The target was a DUF4440 domain-containing protein from Caenorhabditis elegans.

Target sequence: MLVLRLFNTQKARLSQLPKASNEIVKDFISKLANAAGSRDKLSDCFTHDFQFFGCGYTVNKAPFVEKHLATPNPEPLIPKCSSFNGNDSKISFTASHQDGPRENIVDLVISREEKDSPWRLQSGKITNCP

Starting antibody Fv, with VH and VL each numbered sequentially: VH: EVQLQESGPSLVKPSQTLSLTCSVTGDSVTRKAQSWIRKFPGNKLEYMGYISKNGRTGYHPSLKSRISITRDTSKNQYYLQLNSVTTEDTATYYCARSELVYWGQGTSVTVSS VL: DIVLTQSPATLSVTPGDSVSLSCRASQSIYGRLHWYQQKSHESPRLLIKYANQSFSGIPSRFSGSGSGTDFTLSINSVETEDFGMYFCQQEDDSTVTFGGGTKLEIK

The predicted pose of the binder on its target:
């Protein structure tokens, strides 16, 4: 029956829906936190071309990873909102991060190469610069 | 204009607790992070810690076991508590805000018998 | 831990001289370096943010330069009100540190 096939097809499609972007971001932040103390695990959380754009400065991947390795018990990233960037391979999200007396609002992008590839941080930018 | 004013004792005995108040006018203590800094004899500055707009604190590692920074939003004040003081804690204490742009006038504290 | 080393410890000059104050970081802090002035009996006053961005109301004779580990505060034609202490300050993930200071004094 055509109607039964349509219902079964929609049920299968609903069970295959991708995770919401906020769930993916939450999982990524947890992965990043759990990678602390391991250079290999931490480096694997970033794309090769990762850049962080601070207030008047830019940091490339290698020095950014080394700084995180040198920071035991870093302040957490607190995610706020997220969305996919046009397709399923990139997510933009906003988070807050306490950096001494300064609360930074950061726009971050995570990406993956393929549907089953791990998510990696591609860029970060402080948006509340004075 | 935001203004900050420190208040508290000018003399504290060793082993006692130093308690200081920062009164903030012109804006809420919940809008920005609030900090404590001290200047030792000899003109050395030490950042002591902060309380964020959301009430989270971060402290200098050498002070972490004996420092507490708190606030009272109804009084628009924040506080420094430093336990078990020694003569090494003799300093001028400053409160500061907005990425250390706005500073109080400072209050001189001597730790002596 | 990031250590900021300021030199010289004392700089004696005559009003009208131009001077440079050095701040060196023990590791790269990129451009996250700020400069403060503190005159006798006053609170610290922010001069320069992020290595080279003059703060509002600061006289143009003050300027900053540098990146990475080596930073300079320049004062073009020192005036009598400029004598006092100068501090560099950095902030890096949960830590804030100050340099040991340079005393600018009249010769």
């Amino acid at each position: 029956m055509l109607v039964l096939r349509l219902f079964n097809t929609q049920k299968a499609r609903l069970s295959q829906l991708p995770k919401a972007s906020n769930e993916i971001v939450k999982d990524f932040i947890s992965k990043l936190a759990n990678a602390a103390g391991s250079r290999d695990k931490l480096s694997d959380c970033f794309t090769h071309d990762f850049q962080f754009f601070g207030c008047g400065y830019t940091v490339n991947k290698a020095p950014f990873v080394e700084k995180h390795l040198a920071t035991p018990n870093p302040e957490p990233l607190i995610p706020k909102c997220s969305s996919f960037n046009g397709n399923d391979s990139k997510i933009s999200f906003t988070a807050s991060h306490q950096d001494g007396p300064r609360e930074n609002i950061v726009d971050l992008v995570i990406s993956r190469e393929e549907k089953d590839s791990p998510w990696r941080l591609q860029s970060g930018k402080i948006t509340n610069c004075p | 204009e935001v203004q900050l004013q420190e208040s508290g004792p000018s003399l504290v005995k060793p082993s006692q607790t130093l308690s200081l108040t920062c009164s903030v006018t012109g804006d809420s203590v919940t809008r920005k992070a609030q900090s404590w800094i001290r200047k030792f004899p000899g003109n050395k500055l030490e950042y002591m810690g902060y309380i964020s707009k959301n009430g989270r604190t971060g402290y200098h590692p050498s002070l972490k076991s004996r420092i507490s920074i708190t606030r009272d939003t109804s009084k628009n004040q924040y506080y420094l508590q430093l336990n078990s003081v020694t003569t090494e804690d003799t300093a001028t204490y400053y409160c500061a805000r907005s990425e250390l742009v706005y500073w109080g006038q400072g209050t001189s504290v001597t730790v002596s018998s | 831990d990031i250590v900021l080393t300021q030199s010289p410890a004392t700089l004696s000059v005559t009003p009208g001289d131009s001077v440079s104050l050095s701040c060196r970081a023990s590791q790269s802090i990129y451009g996250r370096l700020h400069w403060y002035q503190q005159k006798s009996h006053e609170s610290p006053r922010l001069l320069i943010k992020y290595a080279n961005q003059s703060f509002s109301g600061i006289p143009s004779r003050f300027s900053g330069s540098g990146s990475g580990t080596d930073f300079t505060l320049s004062i073009n034609s020192v005036e009598t009100e400029d004598f006092g202490m100068y501090f560099c300050q950095q902030e890096d993930d949960s830590t804030v540190t100050f340099g040991g200071g340079t005393k600018l004094e009249i010769k």

Every structure and binding effect described here was predicted by computation, not measured.

The first candidate carried VL E91->D, in CDR-L3, and its predicted binding strength was higher than that of the starting design. The glutamate had only grazed target R102, and the shorter aspartate only grazed target D99. Next door, VL D92 exchanged its packing on target K67 for a backbone hydrogen bond, while VL D93 lost its packing on target T71 and VH L100 on target P101. The benefit may have come from a resettling of the loop, though the contacts did not clearly explain it. This candidate became the baseline.

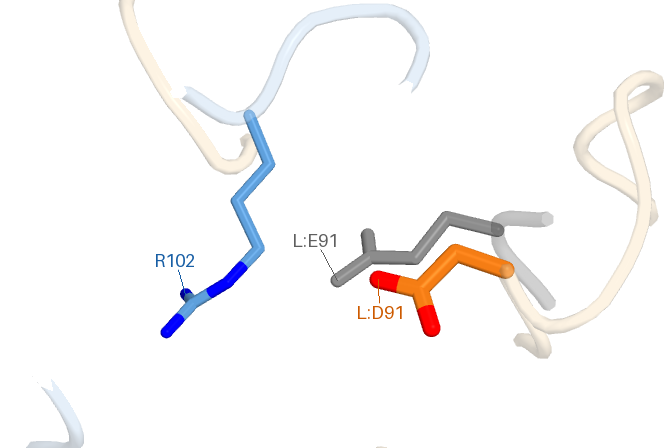
VL E91->D near target R102, with the old side chain in gray, the new one in orange and the target in blue. Only one of the repeated predictions is pictured each time, with dashes for its possible hydrogen bonds; only those that persist from model to model count as bonds in the text.

With VL Y30->G + G31->R applied to CDR-L1, modelled binding was greatly reduced. Y30 had packed against target strand residues Y57 and V59, whereas glycine had no side chain to cover them. R31 merely brushed target G56, and VL Y50 lost a hydrogen bond to target R102. Uncovering a hydrophobic patch was a likely cost, although the arginine could have contributed. The baseline was kept.

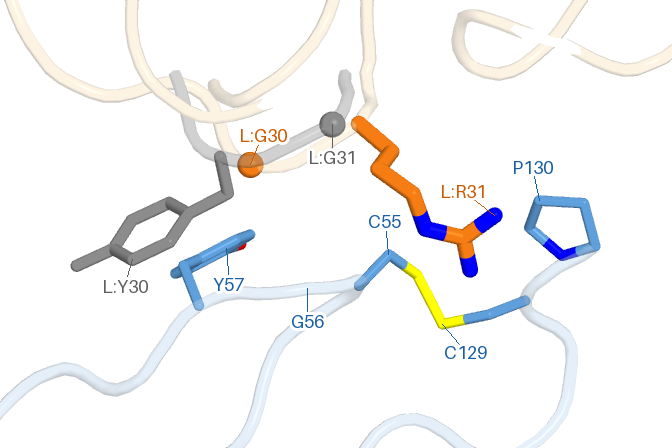
VL Y30->G + G31->R near target C55, G56 and Y57, with the old binder laid onto the new pose.

The VH N54->R + VL G31->A variant was predicted to be a stronger binder than the baseline. In CDR-H2, the asparagine had made no steady contact, but the longer arginine reached target I78. In CDR-L1, alanine turned a marginal contact with target Y57 into packing, its methyl group offering the ring a small nonpolar surface. Either substitution could have produced the gain, and both were carried forward.

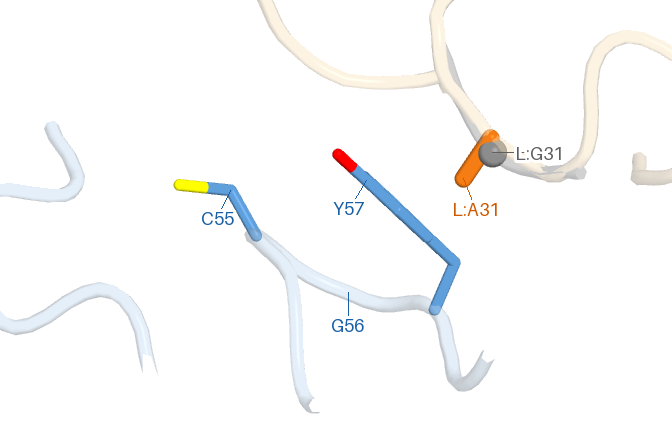
VL G31->A beside target C55, G56 and Y57.

When VH S52->N + VL S94->R was introduced, the computed complex was tighter. N52, in CDR-H2, kept the serine's packing on target Q98, and its amide added a hydrogen bond to target E75. R94, in CDR-L3, packed on target P72, where serine had made no lasting contact. VH K53 also gained packing on Q98, and VH R54 moved from target I78 to P76 and Q98. Longer polar side chains seemed to suit these sites, though their separate effects were unknown. Both entered the baseline.

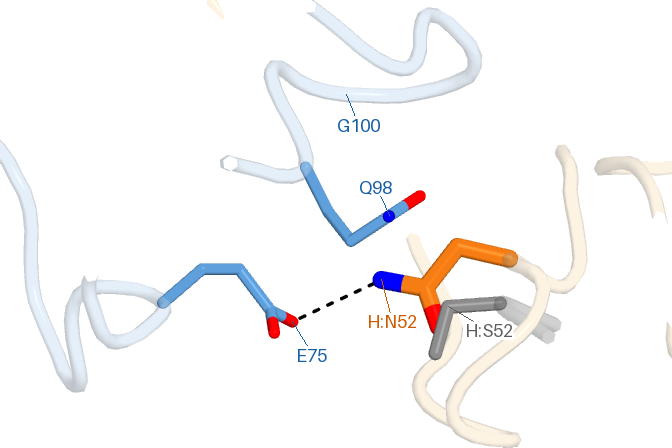
VH S52->N with target E75, Q98 and G100.

For VL R32->W, the prediction was severely impaired binding. This CDR-L1 arginine had packed on target Y57 and formed a salt bridge with target D99, despite lying near the like charge of target K67. Tryptophan packed on target C55, Y57 and R102 but could not form the bridge. VL A31 lost its contact with Y57, while VL Q53 gained one with target P130. Broader packing apparently could not make up for the lost charge pair and the disturbance from a bulky ring, and the arginine stayed.

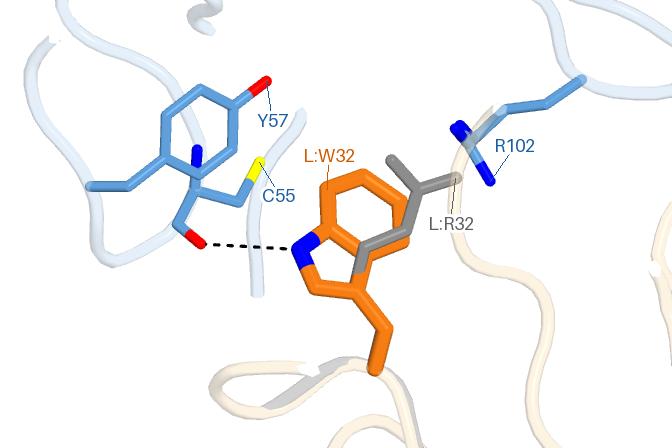
VL R32->W with target C55, Y57 and R102, the old binder laid onto the new pose.

As a variant of the baseline, VL Q53->T + V96->L was expected to bind more strongly. Position 53, in CDR-L2, went from skimming target C55, G56 and P130 to skimming only P130. In CDR-L3, leucine packed on target P101 as valine had, and VL R94 gained a hydrogen bond to the backbone of target N73. The longer leucine may have fitted the proline ring better, but neither substitution was tested alone. The pair was adopted.

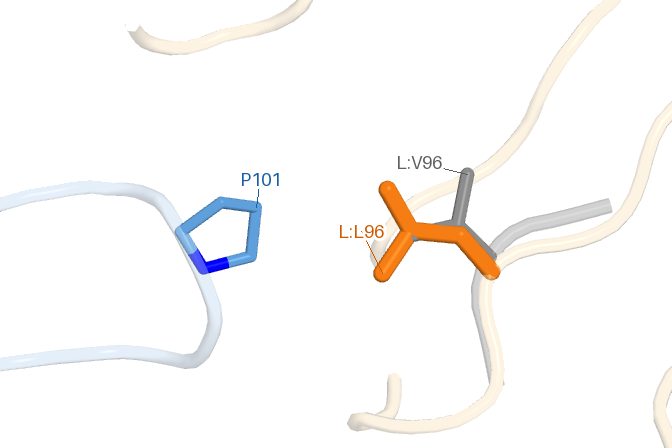
VL V96->L beside target P101.

Predicted binding strength for VH Y50->W + VL Y50->L was lower than for the baseline. In CDR-H2, tryptophan covered target G100 and P101 just as tyrosine had. In CDR-L2, leucine preserved the packing on target C55 and P130 but, lacking a hydroxyl, lost the hydrogen bond to target R102. That bond was the most visible loss, although the larger VH ring may also have fitted poorly. Both tyrosines were retained.

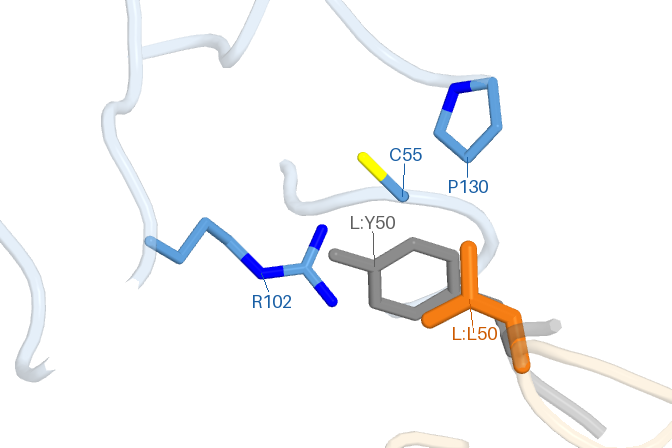
VL Y50->L with target C55, R102 and P130.

With VH R56->Y applied, modelled binding was about the same. This CDR-H2 arginine had packed on target E75, formed a salt bridge with it and hydrogen-bonded to the backbone of target N73. Tyrosine made only glancing contact with E75. The lost interactions evidently added little on balance, perhaps because water competed for them or because VH N52 and R54 also engaged E75. The baseline was unchanged.

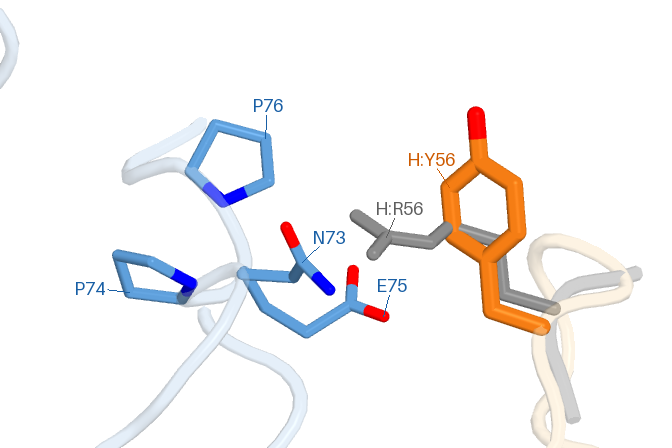
VH R56->Y beside target N73, P74, E75 and P76.

The VH A33->V variant was predicted to be a weaker binder than the baseline. Both side chains packed on target P101 from CDR-H1. Elsewhere, VH R54 lost its packing on target Q98 and VL Y50 gained packing on target Y57. These shifts suggested that branched valine needed more room than the site offered and nudged the interface. Alanine was kept.

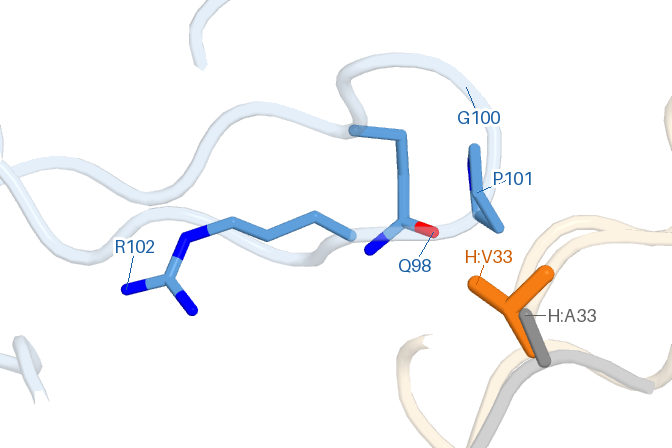
VH A33->V with target Q98, G100, P101 and R102.

When VH K53->F + VL Y30->N was introduced, the computed complex was much weaker. In CDR-H2, phenylalanine still packed on target Q98 but gave up the lysine's packing and salt bridge with target E103. The small, polar N30 touched target Y57 but no longer reached V59, and VH R54 came away from Q98. The lost charge pair and the reduced hydrophobic cover were both plausible causes. Neither substitution was taken forward.

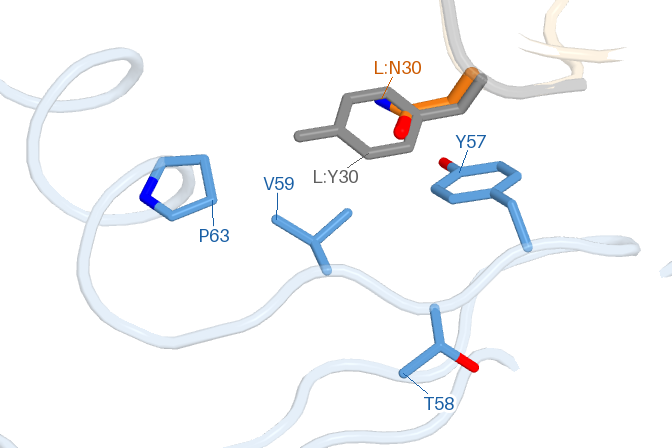
VL Y30->N with target Y57, T58, V59 and P63.

For VL Y30->H + R94->N, the prediction was impaired binding. Histidine kept the packing on target Y57 and V59, though with a smaller, more polar ring. R94 had hydrogen-bonded to the backbone of target P72 and N73, whereas asparagine only brushed target G100. Arginine's reach and hydrogen-bond donors probably suited the loop's carbonyl groups, but the histidine may have shared in the loss. The baseline stood.

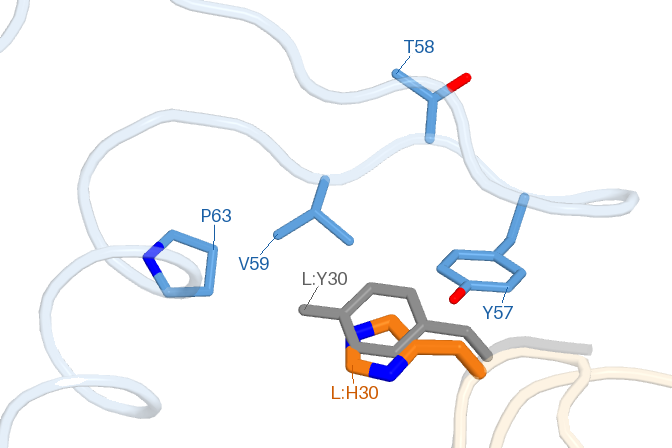
VL Y30->H with target Y57, T58, V59 and P63.

As a variant of the baseline, VH K53->H + VL R32->Y was expected to bind far more weakly. H53 packed on and hydrogen-bonded to target Q98 but lost the salt bridge to target E103. Y32 hydrogen-bonded to target Y57 and packed on it and R102, but lost the bridge to target D99. R102 also changed partners, gaining a salt bridge and a backbone hydrogen bond with VL D91 while losing its bridge to VH E99 and its hydrogen bond to VL Y50. VH R54 again left Q98. The new bonds seemingly could not replace the original charge pairs, and both substitutions were dropped.

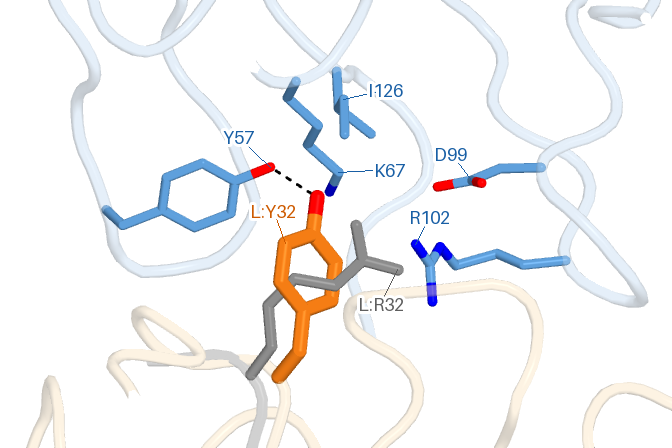
VL R32->Y with target Y57, K67, D99 and R102.

Predicted binding strength for VH R54->Y was roughly level with the baseline. Tyrosine kept the arginine's packing on target Q98 but not its packing on P76 or its salt bridge with E75. VH N52 lost its packing on Q98 and VH R56 its hydrogen bond to target N73, while VL Y50 gained packing on target Y57. As at VH 56, an individual bridge to E75 appeared dispensable. Arginine remained in the baseline.

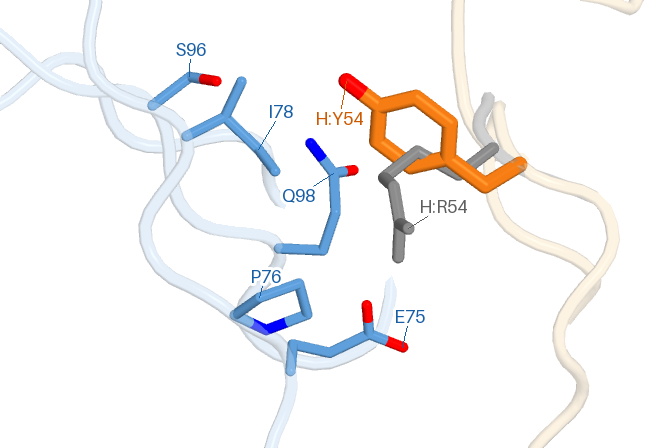
VH R54->Y with target E75, P76, I78 and Q98.

With VL L96->D applied, modelled binding was reduced. Leucine had packed on target P101, but aspartate made no steady contact with the target. VL R94 also lost its hydrogen bonds to the backbone of target P72 and N73, although VH R56 gained a hydrogen bond to N73. A short, charged side chain was presumably a poor partner for the nonpolar proline ring, and leucine was retained.

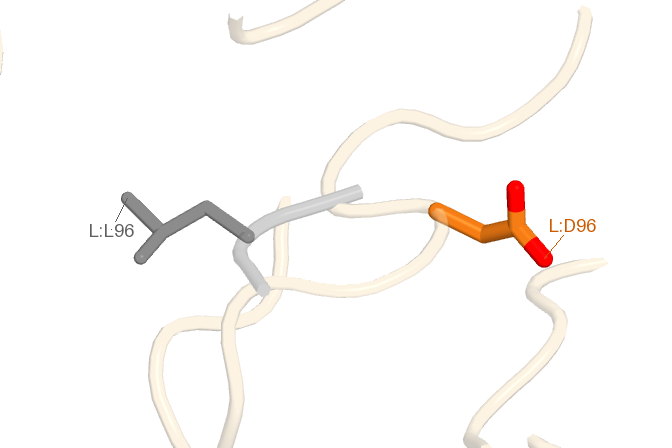
VL L96->D, with the old binder laid onto the new pose and no target residue close enough to be drawn.

The best design overall combined VH S52->N + N54->R with VL G31->A + Q53->T + E91->D + S94->R + V96->L. It was predicted to bind far better than the starting design, and its interface was modelled with confidence.

Final sequence: VH: EVQLQESGPSLVKPSQTLSLTCSVTGDSVTRKAQSWIRKFPGNKLEYMGYINKRGRTGYHPSLKSRISITRDTSKNQYYLQLNSVTTEDTATYYCARSELVYWGQGTSVTVSS VL: DIVLTQSPATLSVTPGDSVSLSCRASQSIYARLHWYQQKSHESPRLLIKYANTSFSGIPSRFSGSGSGTDFTLSINSVETEDFGMYFCQQDDDRTLTFGGGTKLEIK

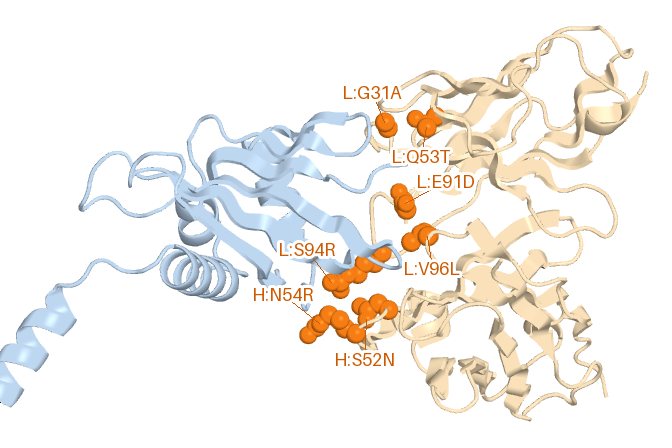
The whole final complex, with the target in pale blue, the binder in pale orange and the side chains that differ from the start as orange spheres.

The predictions favored closely fitted nonpolar cover for two parts of this target. P101 was best served by a small alanine at VH 33 and leucine at VL 96, alongside tyrosine at VH 50. The Y57 and V59 patch was best served by tyrosine at VL 30 and alanine at VL 31, although substitutions there were only tested in pairs.

Around these patches, the favored designs supplied matching charges: VL R32 for target D99, VH K53 for target E103 and VH E99 for target R102, with the most direct evidence for R32. They also offered hydrogen bonds from VL Y50 to target R102, from VL R94 to the backbone of target P72 and N73, and from VH N52 to target E75, and they had the shorter aspartate at VL 91. VH 54 and 56 were more tolerant, each accepting tyrosine for arginine. The predictions argued against added bulk at VH 33, an acid at VL 96, smaller residues at VL 30, and aromatic rings in place of the positive charges at VL 32 and VH 53.